# Redesigning a nanobody against a cold shock domain protein

The target was a cold shock domain-containing protein from an Acidimicrobiales bacterium: MAGGTGRVEVWHPDEGWGVIVADGAPGPIWAHLSVIEGSSYRPLDVDDLVDVEWEPASQDDFDLRATWVRPTTPRPEERAP

The starting binder was a 126-residue nanobody: QVQLQESGGGLVQAGGSLRLSCAASERTDSILFVGWFRQGPGKEREFAAAILWRSGSTYYADSVKGRFTISRDNDKNTVYLQMNSLKPDDTAVYYCAAGEISRGALLRTTRGYSYWGQGTQVTVSS

Here is the predicted structure of the unmutated complex.
């Protein structure tokens, strides 16, 4: 199991996934919204800082999938549901 | 809509160096990464190197690691491939490619790239 700090490179809100670049990762990390801790209404945005854990997604060690993501960028105040 | 133009190919002796350039016709927010692929005689197009457009993080095939360096010039929409310690096995047509927002981070396969240059020939003589 591998983990580190990272930053969101791109996020596709309509499809619910994006790419994270993380310290110590041998490649970029594909992340699905389902692995984001605590967020159901505000998915990640580009340049958000995160803690991330990842695993190889296939036999290719450079095809990485996030297993857990915790946003660490301070969010705008949220007042709706 | 993005057009890519490679330059810098040519004939070089083994042990020599070349620098390839890839100029993009425009900068767009949809481009995620730029990569170099190469195709030797009778072979399929294979990954050589890639750079992420925003962060500048770089990735290399094992066969070129330590000898090739990918970089970019933020002001010129240009990506470079510095190729050192060239070997005859490096002889190939080198293609620049750009990948858009797509599923997954498939920078190591041709399927991750939407725009392709026409290629530039690199020939390394023994």
């Amino acid at each position: 199991m591998a983990g580190g700090t990272g930053r969101v490179e791109v996020w596709h809100p309509d499809e619910g996934w994006g790419v994270i670049v993380a310290d110590g990762a041998p490649g970029p990390i594909w992340a699905h919204l389902s692995v984001i801790e605590g967020s159901s209404y505000r998915p990640l945005d580009v340049d958000d800082l995160v803690d991330v854990e990842w695993e190889p997604a296939s036999q290719d060690d450079f095809d990485l999938r996030a297993t857990w993501v915790r946003p660490t960028t301070p969010r705008p105040e949220e007042r709706a549901p | 809509q993005v057009q890519l133009q490679e330059s810098g190919g040519g004939l070089v002796q083994a042990g020599g160096s070349l620098r390839l350039s890839c100029a993009a016709s425009e900068r767009t927010d949809s481009i995620l990464f730029v990569g170099w692929f190469r195709q030797g005689p009778g072979k399929e197009r294979e990954f050589a190197a890639a750079i992420l457009w925003r962060s500048g993080s770089t990735y290399y095939a094992d066969s070129v690691k330590g000898r090739f360096t990918i970089s970019r010039d933020n002001d010129k929409n240009t990506v470079y491939l510095q190729m050192n310690s060239l070997k005859p096995d490096d002889t190939a047509v080198y293609y620049c490619a750009a990948g858009e927002i797509s599923r997954g981070a498939l920078l190591r396969t041709t399927r991750g790239y939407s725009y392709w240059g026409q290629g530039t020939q690199v020939t390394v003589s023994s």

The modelled site spanned target strands and loops, mixing acidic residues such as E9, E15, D61 and D63 with nonpolar ones such as V19, V21, P26 and P28. Numbering runs sequentially along each chain, not by an antibody scheme. All structures and outcomes here were computed, not measured.

## R54T and L107Y

The starting binder had no reliable pose, so its contacts were unknown, including those of R54 in CDR2 and L107 in CDR3. R54T with L107Y was predicted to make it a weaker binder. This design also lacked a dependable pose, leaving the cause unclear.

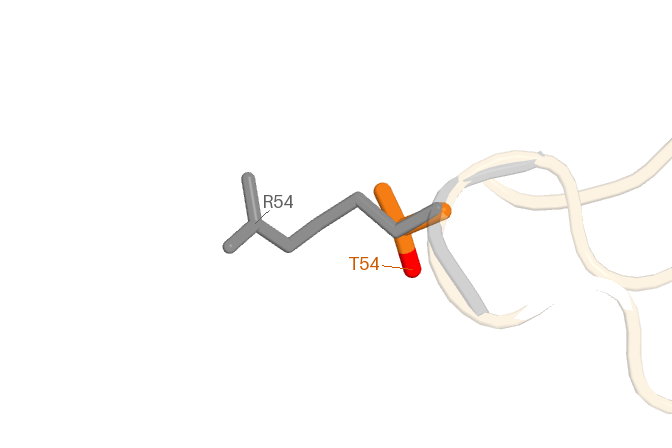
R54T, with the old binder laid onto the new pose; close-ups show old side chains gray, new ones orange and any nearby target residues blue. Dashes in these pictures mark polar contacts in a single prediction; some don't hold up in repeat predictions, and the text doesn't count them.

## T28D, S102G and S114D

T28D in CDR1 and S114D in CDR3 added negative charge, while S102G removed a CDR3 side chain. Here predicted binding stayed about level. No trustworthy pose emerged, and the starting sequence was retained.

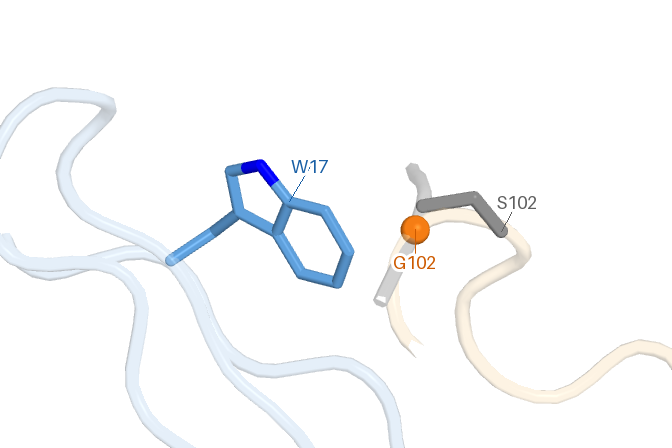
S102G with target W17.

## S55L and G104K

S55L replaced a CDR2 hydroxyl with hydrocarbon, and G104K put a positive charge in CDR3. For this variant, computed affinity declined. Losing glycine's flexibility may have mattered, but the pose remained uncertain.

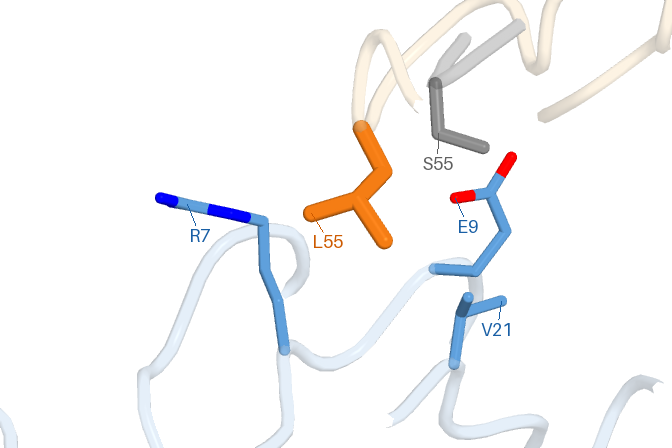
S55L with target R7, E9 and V21.

## R54L, S55W and S57H

This design exchanged a CDR2 arginine for leucine and two serines for ring-bearing residues. With R54L, S55W and S57H, modelled affinity fell. No reliable contacts were available to explain why.

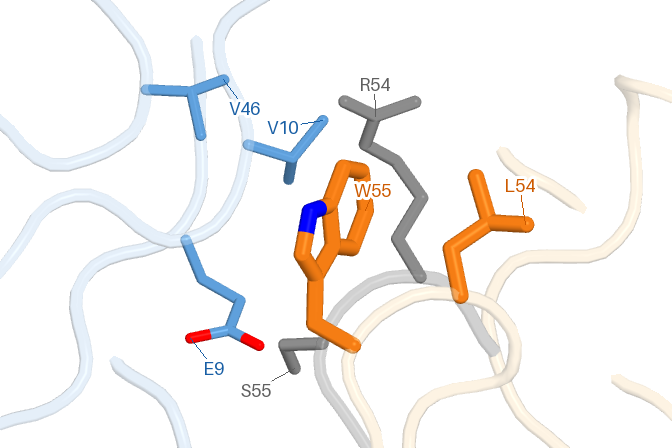
S55W and R54L with target E9, V10 and V46, the old binder laid onto the new pose.

## S55G, S57N and L107R

S55G and S57N altered the same CDR2 serines, while L107R made a greasy CDR3 position charged. Together they were expected to weaken binding. The pose was again unresolved, as was the reason.

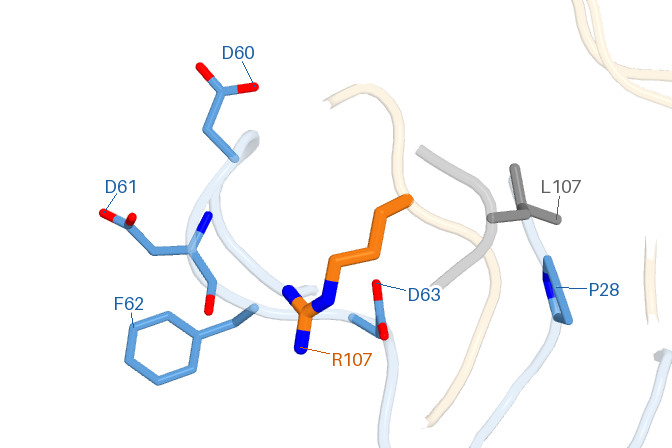
L107R with target P28 and D60 to D63.

## L52V, G104R and R108F

L52V shortened a CDR2 side chain, while G104R and R108F relocated a positive charge in CDR3 and added an aromatic ring. Here the changes lowered predicted binding, with no settled pose to suggest a cause.

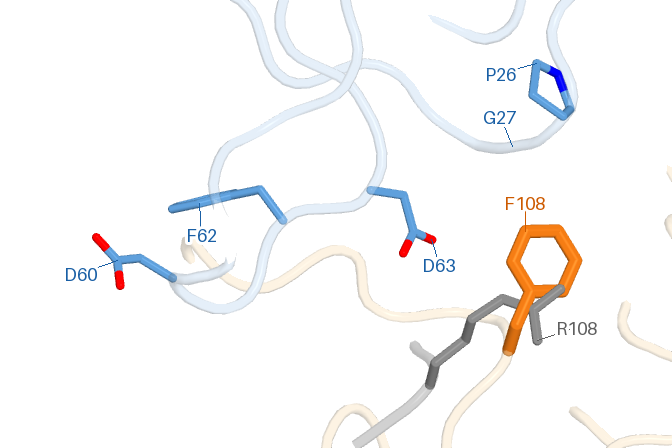
R108F with target P26, G27, D60, F62 and D63.

## S55T and L107I

S55T added a methyl group in CDR2, and L107I moved a branch closer to the CDR3 backbone. For this variant, predicted affinity improved, making it the best design so far.

A credible pose appeared, with binder T55 hydrogen-bonded to target E9 and binder I107 against target P28. Both new residues branch at the beta carbon, which may have steadied their loops while preserving the original chemistry. Neither was tested alone.

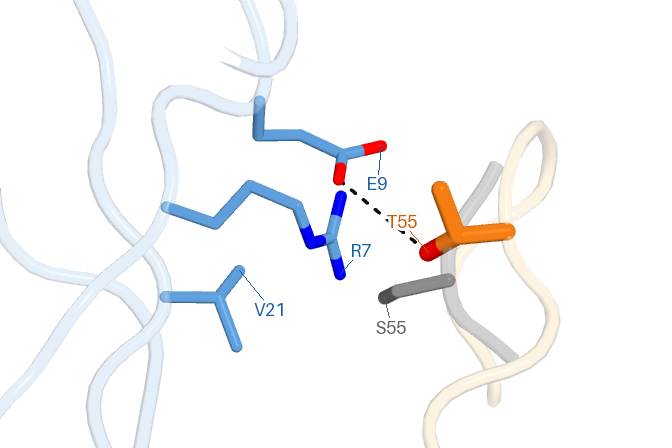
S55T with target R7, E9 and V21.

## R54N and S102R

Binder R54 formed salt bridges with target E9 and D47 and a hydrogen bond to the E9 backbone, but sat near the target's positive R7. Binder S102 grazed target W17. With R54N and S102R, computed affinity rose, and both were carried forward.

Binder N54 hydrogen-bonded with target E9 and rested against E9 and V46, while R102 still only brushed target W17. Binder L32, L52 and W53 gained contacts with target V10, P28 and E9, respectively. Relief from charge repulsion and a closer fit may have outweighed the lost salt bridges.

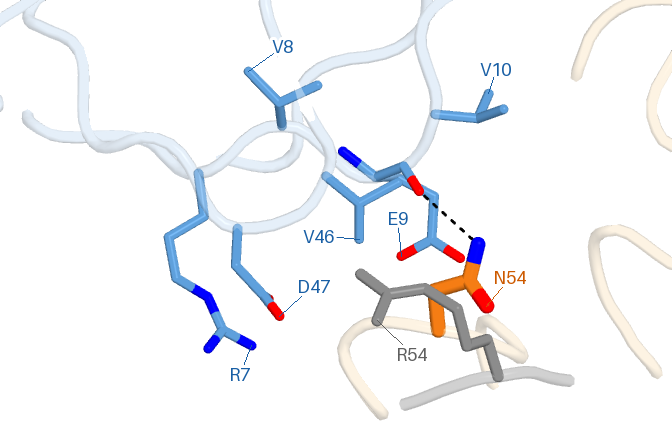
R54N with target R7 to V10, V46 and D47.

## L52F and L106Y

Binder L52 lay against target E9 and P28. In CDR3, L106 nestled against target D61, F62 and D63, sharing a backbone hydrogen bond with D61. L52F with L106Y was predicted to bind far more weakly than the best design so far.

The pose became unreliable. Either ring might have disturbed the fit; this pair alone could not separate them.

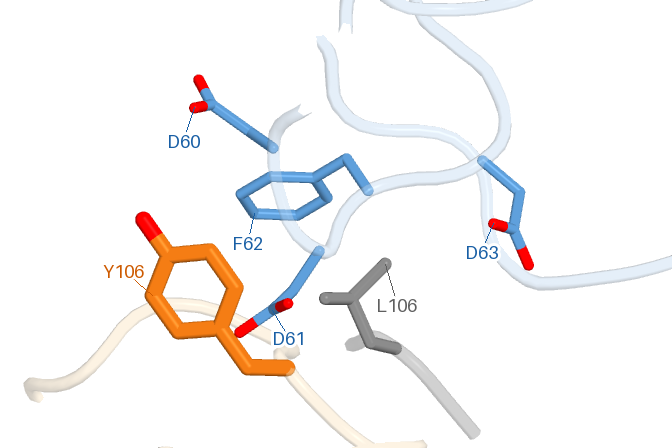
L106Y with target D60 to D63.

## L52G and L106Y

At the same two leucines, L106Y was paired with L52G, which removed the side chain touching target E9 and P28. Here modelled binding dropped sharply.

Again no clear pose survived. The shared tyrosine was a plausible culprit, although glycine could also have cost packing.

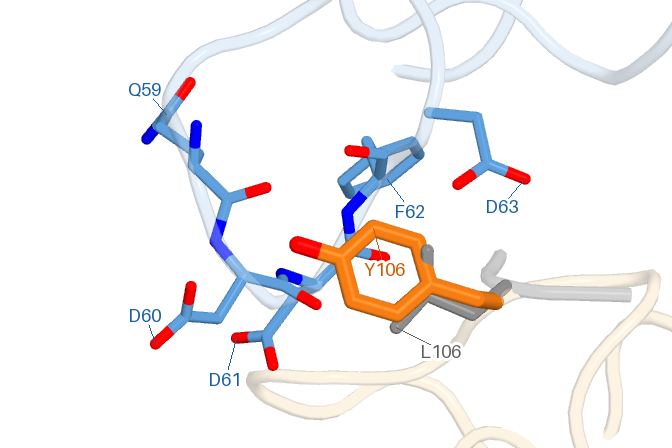
L106Y with target Q59 to D63, the variant laid onto the earlier pose.

## L52W, N54D and L106F

L52W and L106F made both leucines aromatic, while N54D charged the binder residue touching target E9 and V46. For this variant, predicted affinity declined steeply.

The pose was uncertain. Aspartate may have repelled target E9, and the larger rings may have crowded the interface.

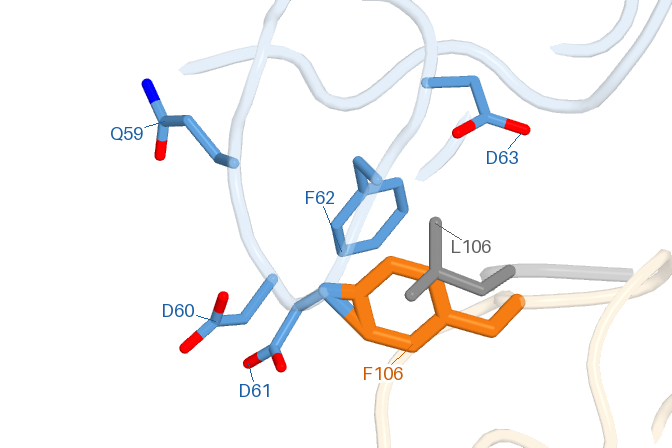
L106F with target Q59 to D63.

## L32K and T55K

L32 in CDR1 touched target E9 and V10. Binder T55 sat against target R7, E9 and V21, hydrogen-bonding to R7 and E9. With L32K and T55K, computed affinity fell a long way.

No dependable pose remained. Although lysine could attract target E9, it probably suited these close-packed positions poorly.

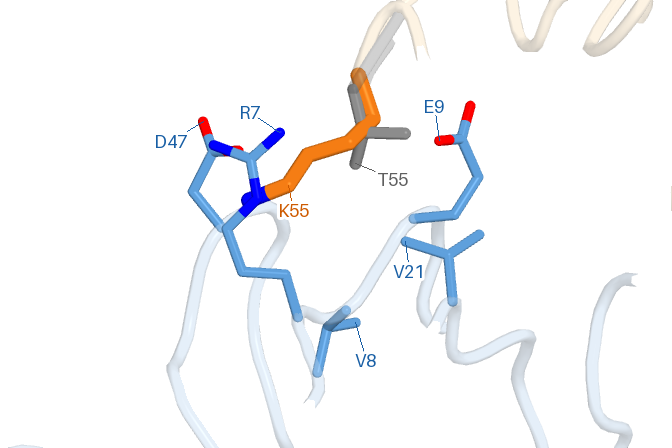
T55K with target R7 to E9, V21 and D47, the variant laid onto the earlier pose.

## N54Q and R111V

N54Q lengthened the binder amide bonded to the backbone of target E9, and R111V replaced a CDR3 arginine that skimmed target D60. The pair was expected to make the binder much weaker.

Binder Q54 still touched target E9 and V46 but lost the hydrogen bond to the E9 backbone. V111 made no lasting contact, and binder A105 lost its backbone bond with target D61. Glutamine may have been too long, though losing positive charge near an acidic loop could also have hurt.

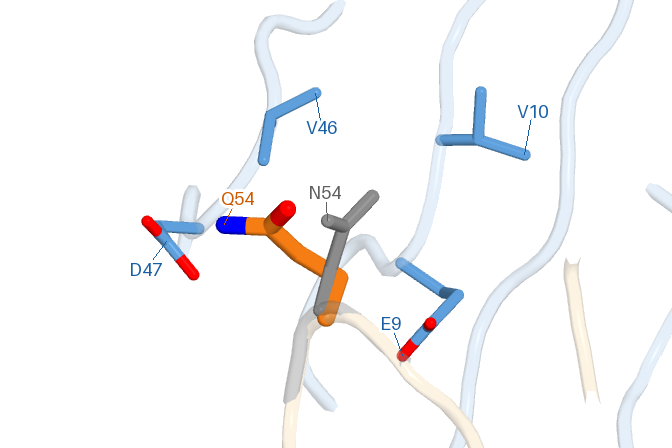
N54Q with target E9, V10, V46 and D47.

## N54T, L106I and S114Y

N54T and L106I put beta-branched residues at binder positions facing target E9 and D61 to D63. S114Y enlarged a residue with no consistent target contact. Here predicted binding was greatly reduced.

Without a reliable pose the cause stayed open, but losing asparagine's amide or leucine's shape could have contributed.

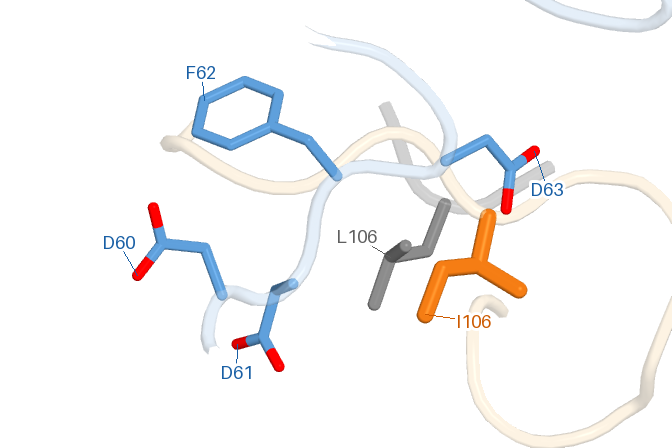
L106I with target D60 to D63.

## L52F, E100D and R108S

Binder L52 touched target E9 and P28. In CDR3, E100 had no stable target partner, and R108 hydrogen-bonded to the backbone of target P26. For the L52F, E100D and R108S variant, predicted affinity improved greatly, and it became the best design so far.

Binder F52 reached target V21 as well as E9 and P28, while D100 and S108 made no persistent contacts. Binder L32 traded target V10 for V19 and P28, binder F33 also met P28, and binder Y59 left target P26 and G27.

Fuller coverage of the nonpolar patch was a likely reason, though the CDR3 changes may have helped indirectly. Phenylalanine was evidently acceptable here, which cast more suspicion on L106Y in their earlier pairing.

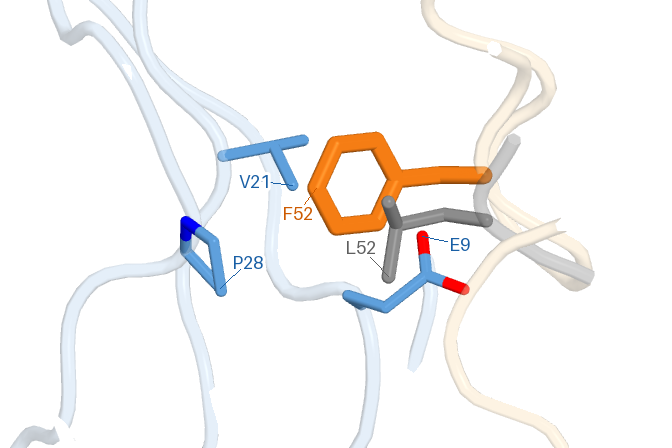
L52F with target E9, V21 and P28.

## G104R and L106Y

Binder G104 now shared backbone hydrogen bonds with target D61 and D63. Binder L106 touched target P26, D63 and L64, its backbone bonding to D63. With G104R and L106Y, modelled affinity fell sharply.

The pose shifted. Binder R104 met target W30 and formed a salt bridge with D63, but Y106 held no steady contact. Binder R102, I107 and R111 lost contacts with target W17, P26 and D63, respectively. The new salt bridge apparently could not compensate for disrupting CDR3's fit.

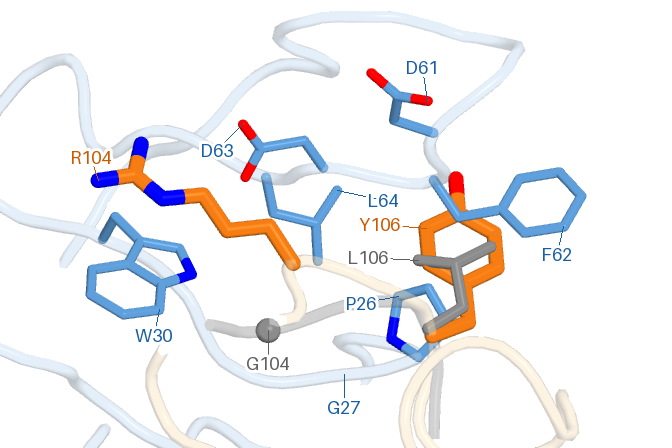
G104R and L106Y with target P26, G27, W30 and D61 to L64.

## What this target wants from a binder

The best design overall carried L52F, R54N, S55T, E100D, S102R, L107I and R108S, and had a confidently modelled interface with far better predicted binding than the start: QVQLQESGGGLVQAGGSLRLSCAASERTDSILFVGWFRQGPGKEREFAAAIFWNTGSTYYADSVKGRFTISRDNDKNTVYLQMNSLKPDDTAVYYCAAGDIRRGALISTTRGYSYWGQGTQVTVSS

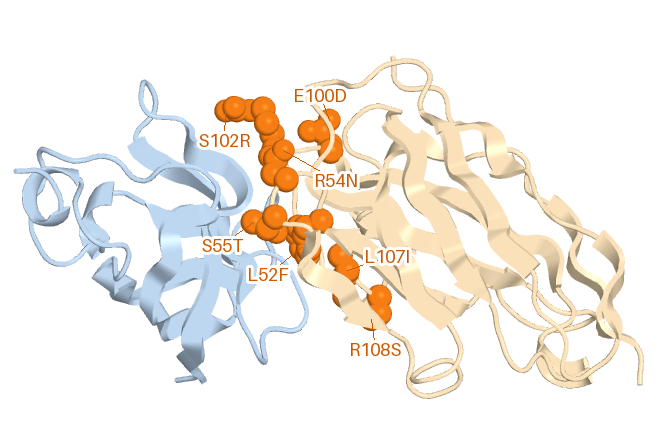
The final complex, target pale blue and binder pale orange, with changed side chains as orange spheres.

The predictions favored compact polar residues in CDR2, with N54 and T55 hydrogen-bonding along the target strand around E9. They also favored hydrophobic cover from binder L32, F33 and F52 over target V19, V21 and P28.

In CDR3, the preferred arrangement kept glycine at 104 for backbone bonds to the target's acidic loop, with aliphatic L106 and I107 against target P26. Binder R102 and R111 supplied positive partners for target E15 and D63.

The predictions disfavored designs that replaced binder G104 or L106, put lysines at 32 and 55, or exchanged N54 for aspartate, glutamine or threonine. Because changes always came in groups, these preferences remain inferences, but shape and hydrogen-bond geometry appeared to matter more than simply adding positive charge.